# Minibinder design against a bacterial HIT domain-containing protein

Target sequence: MENCPFCEPEDDRIIWKDENVYVIRDLYPVSPSHTLIIPFRHFSSIFEATEDELRSFSRALIFRKQQLERSLAADGYNIGVNEGAAAGQTIPHVHIHLIPRFERDVDDPRGGIRGVIPEKRAYPGSYRK

Starting binder: REPIRWRAEREKVGDSVVLTAYARAGDREVRVSSNGSTSDGARFKFPPDVTSPDDRQDYLMKAAFERLRAQ

All structures and outcomes here are computed: each verdict rests on a predicted interface, and none on a laboratory measurement.

## 1. D58Y

D58Y underperforms in silico, so the starting binder remains the parent sequence. On the binder's helix, D58 forms a salt bridge with target R25, hydrogen-bonds to S33 and touches L72. The mutant cannot be placed reliably, perhaps because tyrosine is neutral and too bulky for this site.

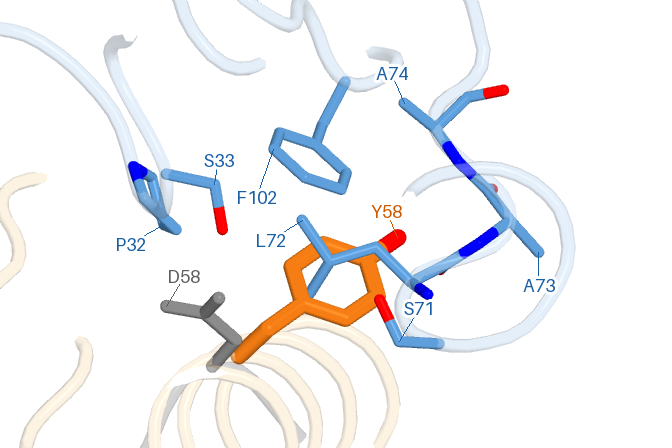
D58Y overlaid on the earlier pose near target S33 and L72, with the old side chain gray, the new one orange and target residues blue. Dashes in these pictures mark polar contacts in a single prediction; the description keeps to bonds found in a majority of the models.

## 2. D58W + Y59R + M61W

This triple mutant comes out behind in the prediction. It again replaces the aspartate that pairs with target R25, and also changes helix residues that graze target S71 and L72 (Y59) and rest on P32 (M61). No dependable pose emerges, and the substitutions cannot be judged separately.

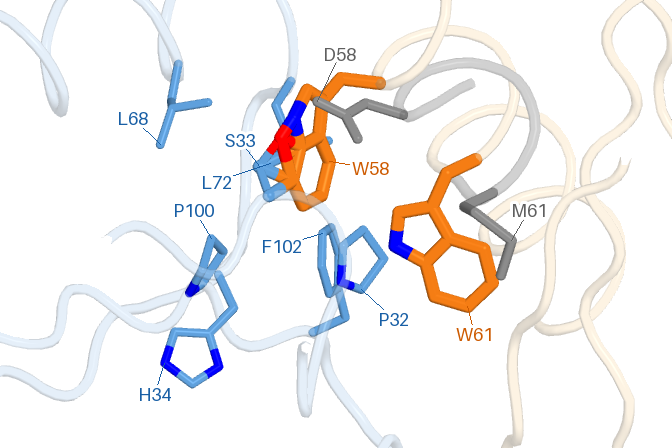
D58W and M61W with target P32, S33 and L72.

## 3. W6F

W6F is predicted to boost binding and becomes the parent sequence. On the binder's first strand, phenylalanine keeps tryptophan's contacts with the target's P29–P32 loop but gives up a hydrogen bond to the V30 backbone. Meanwhile, binder D55 switches its salt bridge from target R25 to R70. The smaller ring may let the binder seat better.

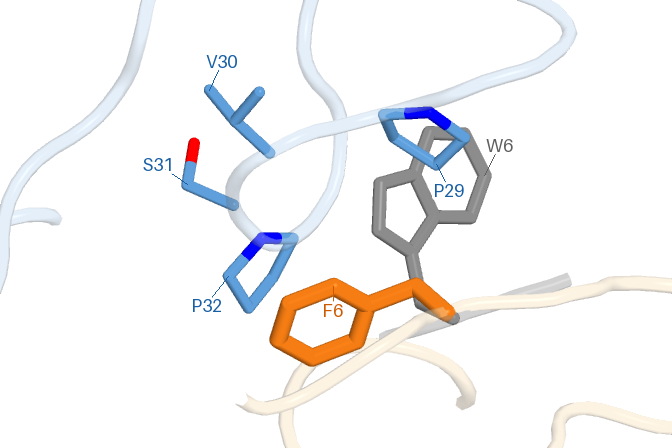
W6F at target P29–P32, with the old binder overlaid on the new pose.

## 4. D55E

Predicted binding is reduced by D55E, which is not kept. Binder D55 pairs with target R70 and touches S71, whereas E55 only brushes R25 in a different pose. Preserving the charge does not preserve the salt bridge in this background.

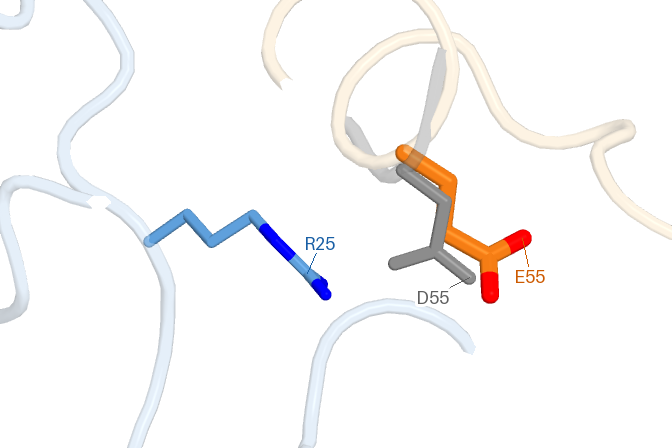
D55E and target R25, with the old binder overlaid on the new pose.

## 5. K62F

K62F comes out far behind in the prediction. The helix residue K62 lies against target L72 and hydrogen-bonds to its backbone. Phenylalanine cannot donate that bond, which may be why the model finds no convincing placement for this mutant.

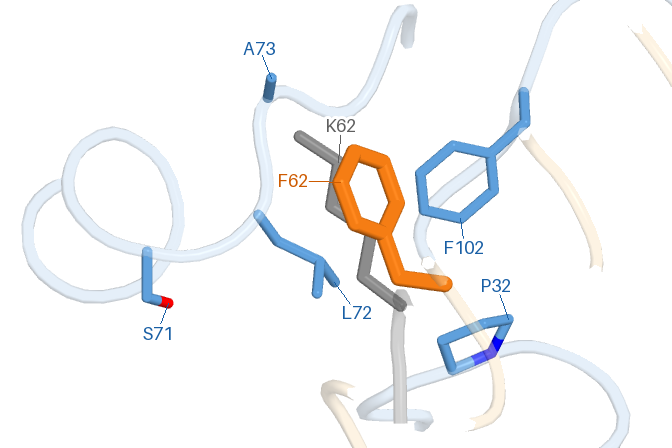
K62F near target L72, A73 and F102.

## 6. M61V + F65Y

With M61V + F65Y, predicted binding is essentially unchanged, and the parent sequence stays. V61 keeps methionine's contact with target P32 and adds L72. Y65 leaves P32 but stays on F102 and hydrogen-bonds to D75 and the E103 backbone. The pose shifts, drawing binder F6 off target P29–S31, so gains and losses may cancel.

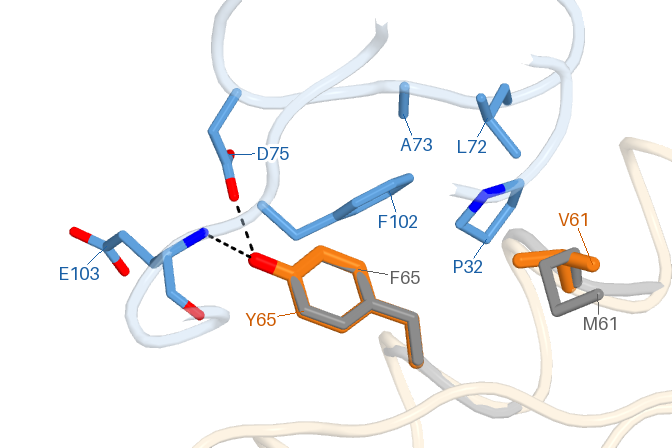
M61V and F65Y near target P32, D75 and F102, with the old binder overlaid on the new pose.

## 7. K62L

K62L underperforms the parent sequence in silico. Like phenylalanine, leucine is hydrophobic and cannot reproduce lysine's hydrogen bond to the target L72 backbone. The pose is again uncertain, suggesting that this background relies on the bond.

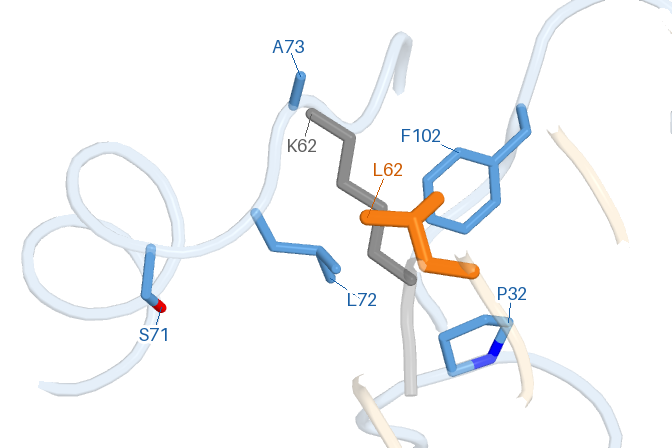
K62L near target L72, A73 and F102.

## 8. K45A + Y59A + K62F

Together, these substitutions are predicted to diminish binding sharply, and no reliable complex forms. Binder loop residue K45 has no consistent partner on the target, while Y59 rests on target S71. K62F causes a large drop alone, so this result says little about either alanine.

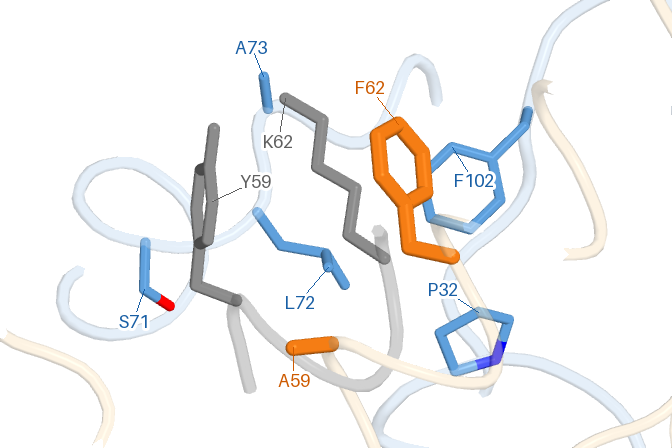
Y59A and K62F near target S71, L72 and F102.

## 9. D54E + Y59A

D54E + Y59A comes out behind in the prediction. On the helix, E54 retains aspartate's contact with target I15 and its backbone hydrogen bond to R25, but loses the salt bridge to R25. A59 scarcely reaches target S71. The lost charge pair is a plausible cause, although D54E is not tested alone.

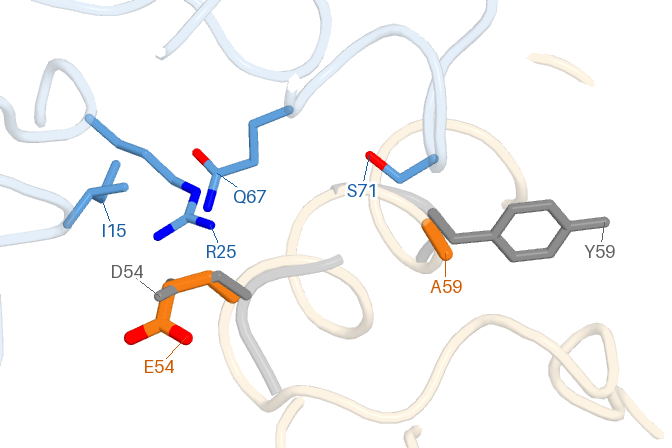
D54E and Y59A with target I15, R25 and S71.

## 10. Y59A + R69Y

Predicted binding falls steeply with Y59A + R69Y. The substitutions remove the ring beside target S71 and the arginine that hydrogen-bonds to the target E103 backbone. That bond may secure the far end of the binder's helix, but the pose is too uncertain to confirm this.

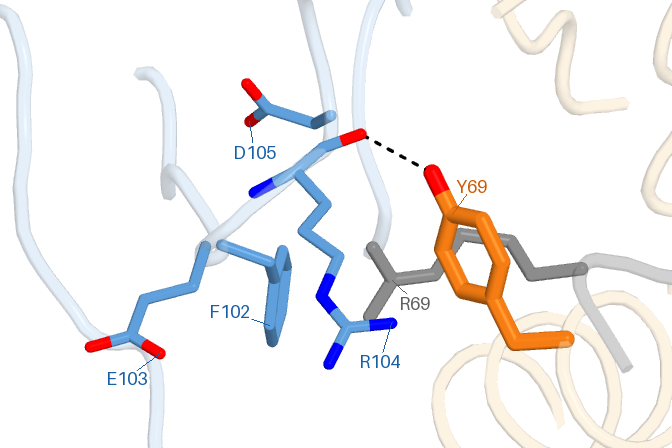
R69Y near target F102, E103 and R104.

## 11. Q57E + E66R

This mutant underperforms in silico and is set aside. E57 adds a salt bridge to glutamine's existing contact with target R25. Farther along the helix, E66 skims target F102, while R66 finds no lasting partner. These contacts do not readily explain the decline.

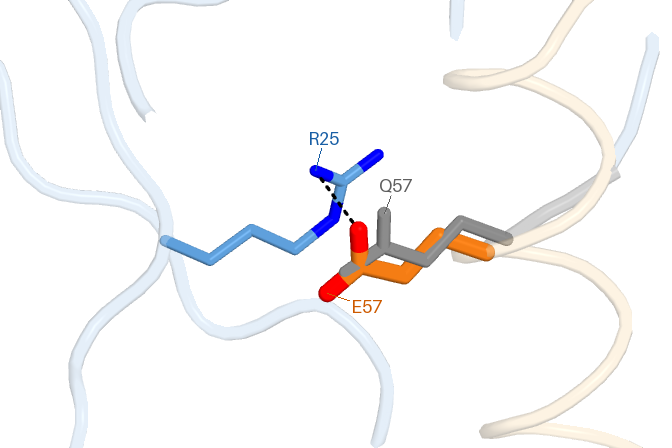
Q57E beside target R25.

## 12. V50I + Q57E

V50I + Q57E outperforms the parent sequence in silico and replaces it. E57 again forms a salt bridge with target R25. In a binder loop, V50 only grazes target R70, while the larger I50 settles against S71. Since mutants 11 and 12 share Q57E, their difference points to a benefit from V50I, a cost from E66R, or both.

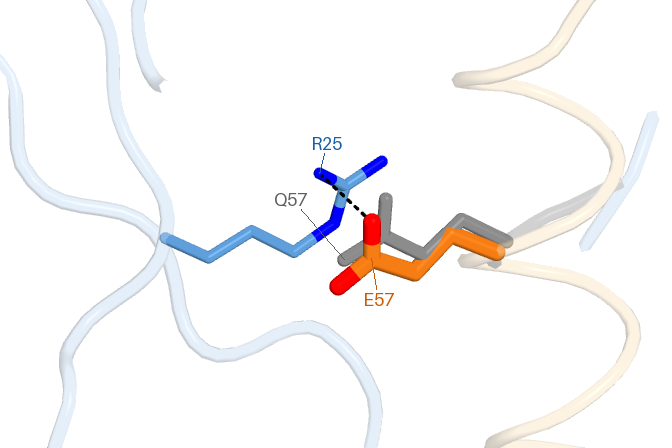
Q57E and target R25.

## 13. D55E + K62F + F65Y

Predicted binding is improved, and all three substitutions are carried forward. E55 keeps the salt bridge to target R70, lies along that residue and gains a backbone hydrogen bond to S71. F62 spreads over target L72, A73 and F102, where lysine touched only L72. Y65 holds phenylalanine's contacts with P32 and F102.

D55E and K62F each underperformed alone, so context matters. In the parent sequence from mutant 12, K62 already lacks its hydrogen bond to the target backbone, which may make it cheaper to replace. No single substitution can be credited.

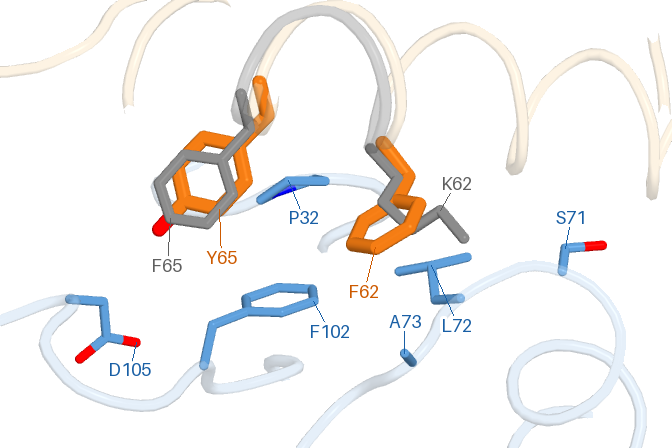
K62F and F65Y with target P32, L72, A73 and F102.

## 14. F6W + D49Y

F6W + D49Y comes out well behind in the prediction. Tryptophan stays on target P32 but trades P29 and S31 for F102 and D105. In the binder loop, Y49 loses the backbone hydrogen bond that D49 makes to target R70. The result agrees with mutant 3's preference for phenylalanine, though D49Y may contribute.

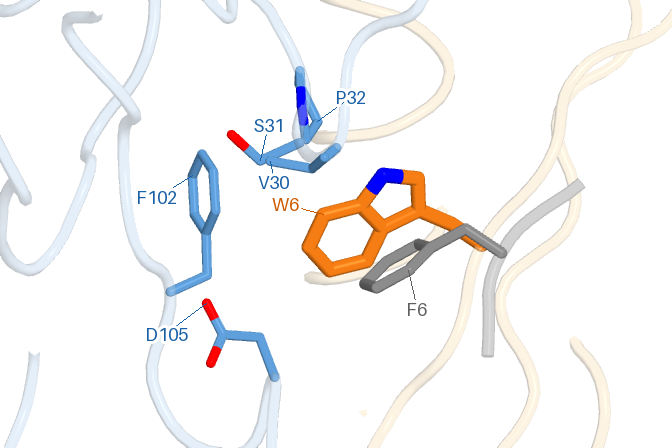
F6W near target P32, F102 and D105, with the old binder overlaid on the new pose.

## 15. E55D + D58W

This pair is predicted to diminish binding greatly, leaving no trustworthy pose. E55D shortens the side chain paired with target R70. D58W removes an acid that now bridges target R25 and R64 and hydrogen-bonds to S33. Earlier designs bind in the model with D55, making tryptophan the likelier cause.

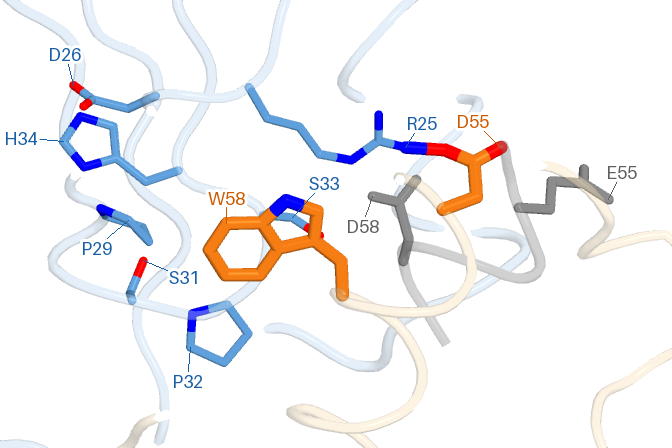
E55D and D58W, with target R25, P32 and S33.

## 16. D49E + D58Y + F62S

The mutant underperforms by a wide margin in silico, and its placement is unresolved. It changes the loop residue bonded to target R70, removes the acid between R25 and R64, and strips the ring from L72, A73 and F102. The loss cannot be apportioned, but it fits the other aromatic substitutions at binder position 58.

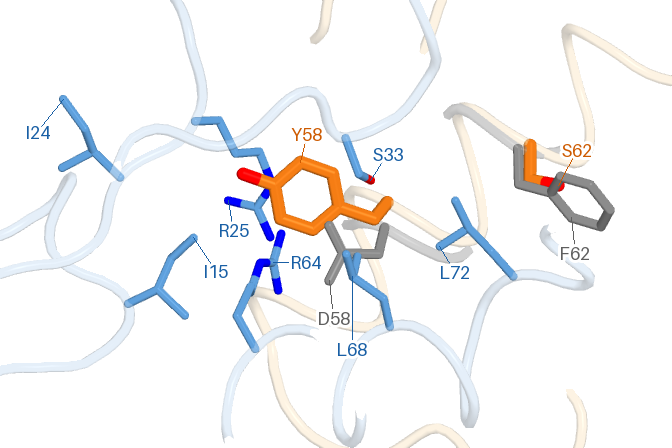
D58Y and F62S overlaid on the earlier pose, with target R25, R64 and L72.

## 17. Y59A + M61V

Y59A + M61V comes out ahead in the prediction and becomes the parent sequence. V61 preserves the contact with target P32, while A59 largely withdraws from S71. The contacts offer no clear reason for the gain. Y59A's presence here suggests that the accompanying substitutions drove the losses in mutants 8–10.

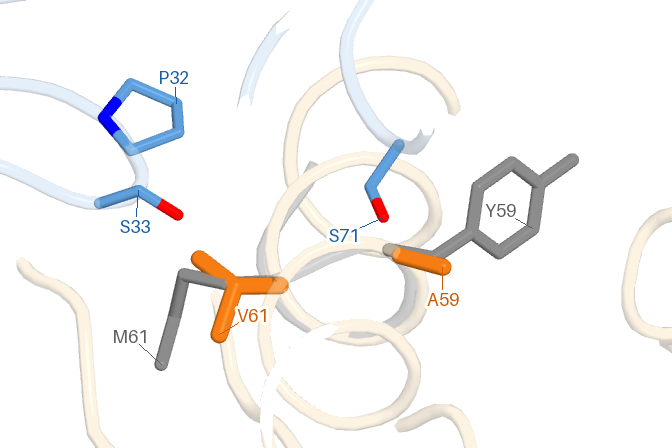
Y59A and M61V with target P32, S33 and S71.

## 18. D54L + E55L

Predicted binding is greatly reduced by D54L + E55L. L54 keeps the contact with target I15 and the backbone hydrogen bond to R25, but cannot form a salt bridge. L55 leaves target R70 and S71 for Q67. Neutral side chains probably suit this arginine-rich surface poorly.

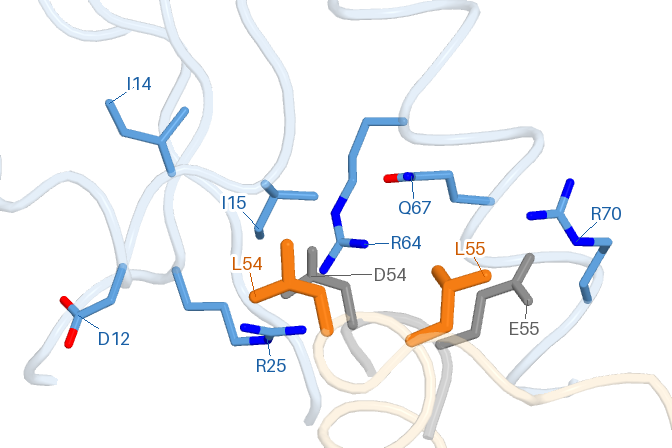
D54L and E55L with target I15, R25, Q67 and R70.

## 19. E57D + A59H

E57D + A59H falls far behind in the prediction and is not kept. The shorter D57 loses the salt bridge to target R25, while H59 gains a hydrogen bond to the S71 backbone. Binder F6 also slips off target P29 and S31. Lost reach toward R25 may matter, but neither substitution is isolated.

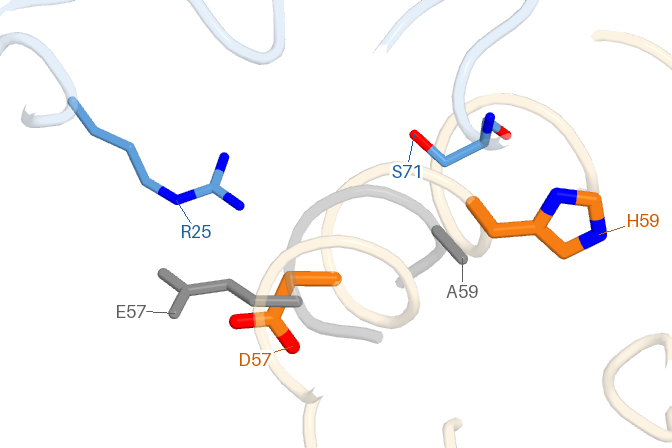
E57D and A59H with target R25 and S71.

## Resulting design

Mutant 17 is the best overall, with a confidently modelled interface and much better predicted binding than the start. It carries W6F + V50I + D55E + Q57E + Y59A + M61V + K62F + F65Y.

Final binder: REPIRFRAEREKVGDSVVLTAYARAGDREVRVSSNGSTSDGARFKFPPDITSPDEREDALVFAAYERLRAQ

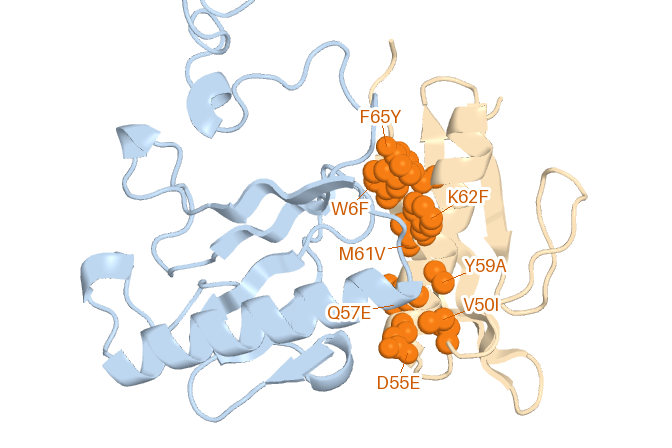
The final complex, with the target pale blue, the binder pale orange and side chains that differ from the start as orange spheres.

## What the predictions favor

The predictions favor an acidic stretch of binder helix facing the target's arginines. Binder D54, E57 and D58 pair with target R25, D58 also reaches R64 and S33, and E55 pairs with R70. Length appears to matter alongside charge, since mutants with E54 or D57 lose a salt bridge.

Beside this sits a mostly hydrophobic patch. Binder F6 covers target P29, S31 and P32, V61 meets P32, F62 spans L72, A73 and F102, and Y65 joins P32 and F102. Binder R69 hydrogen-bonds to the target E103 backbone, and alanine suffices at binder position 59.

The results argue against aromatics at binder position 58, tryptophan at 6, and leucines at 54 and 55 together. F62 and E55 are favored only in combination, with I50, E57 and Y65 present, so neither should be assumed to transfer alone.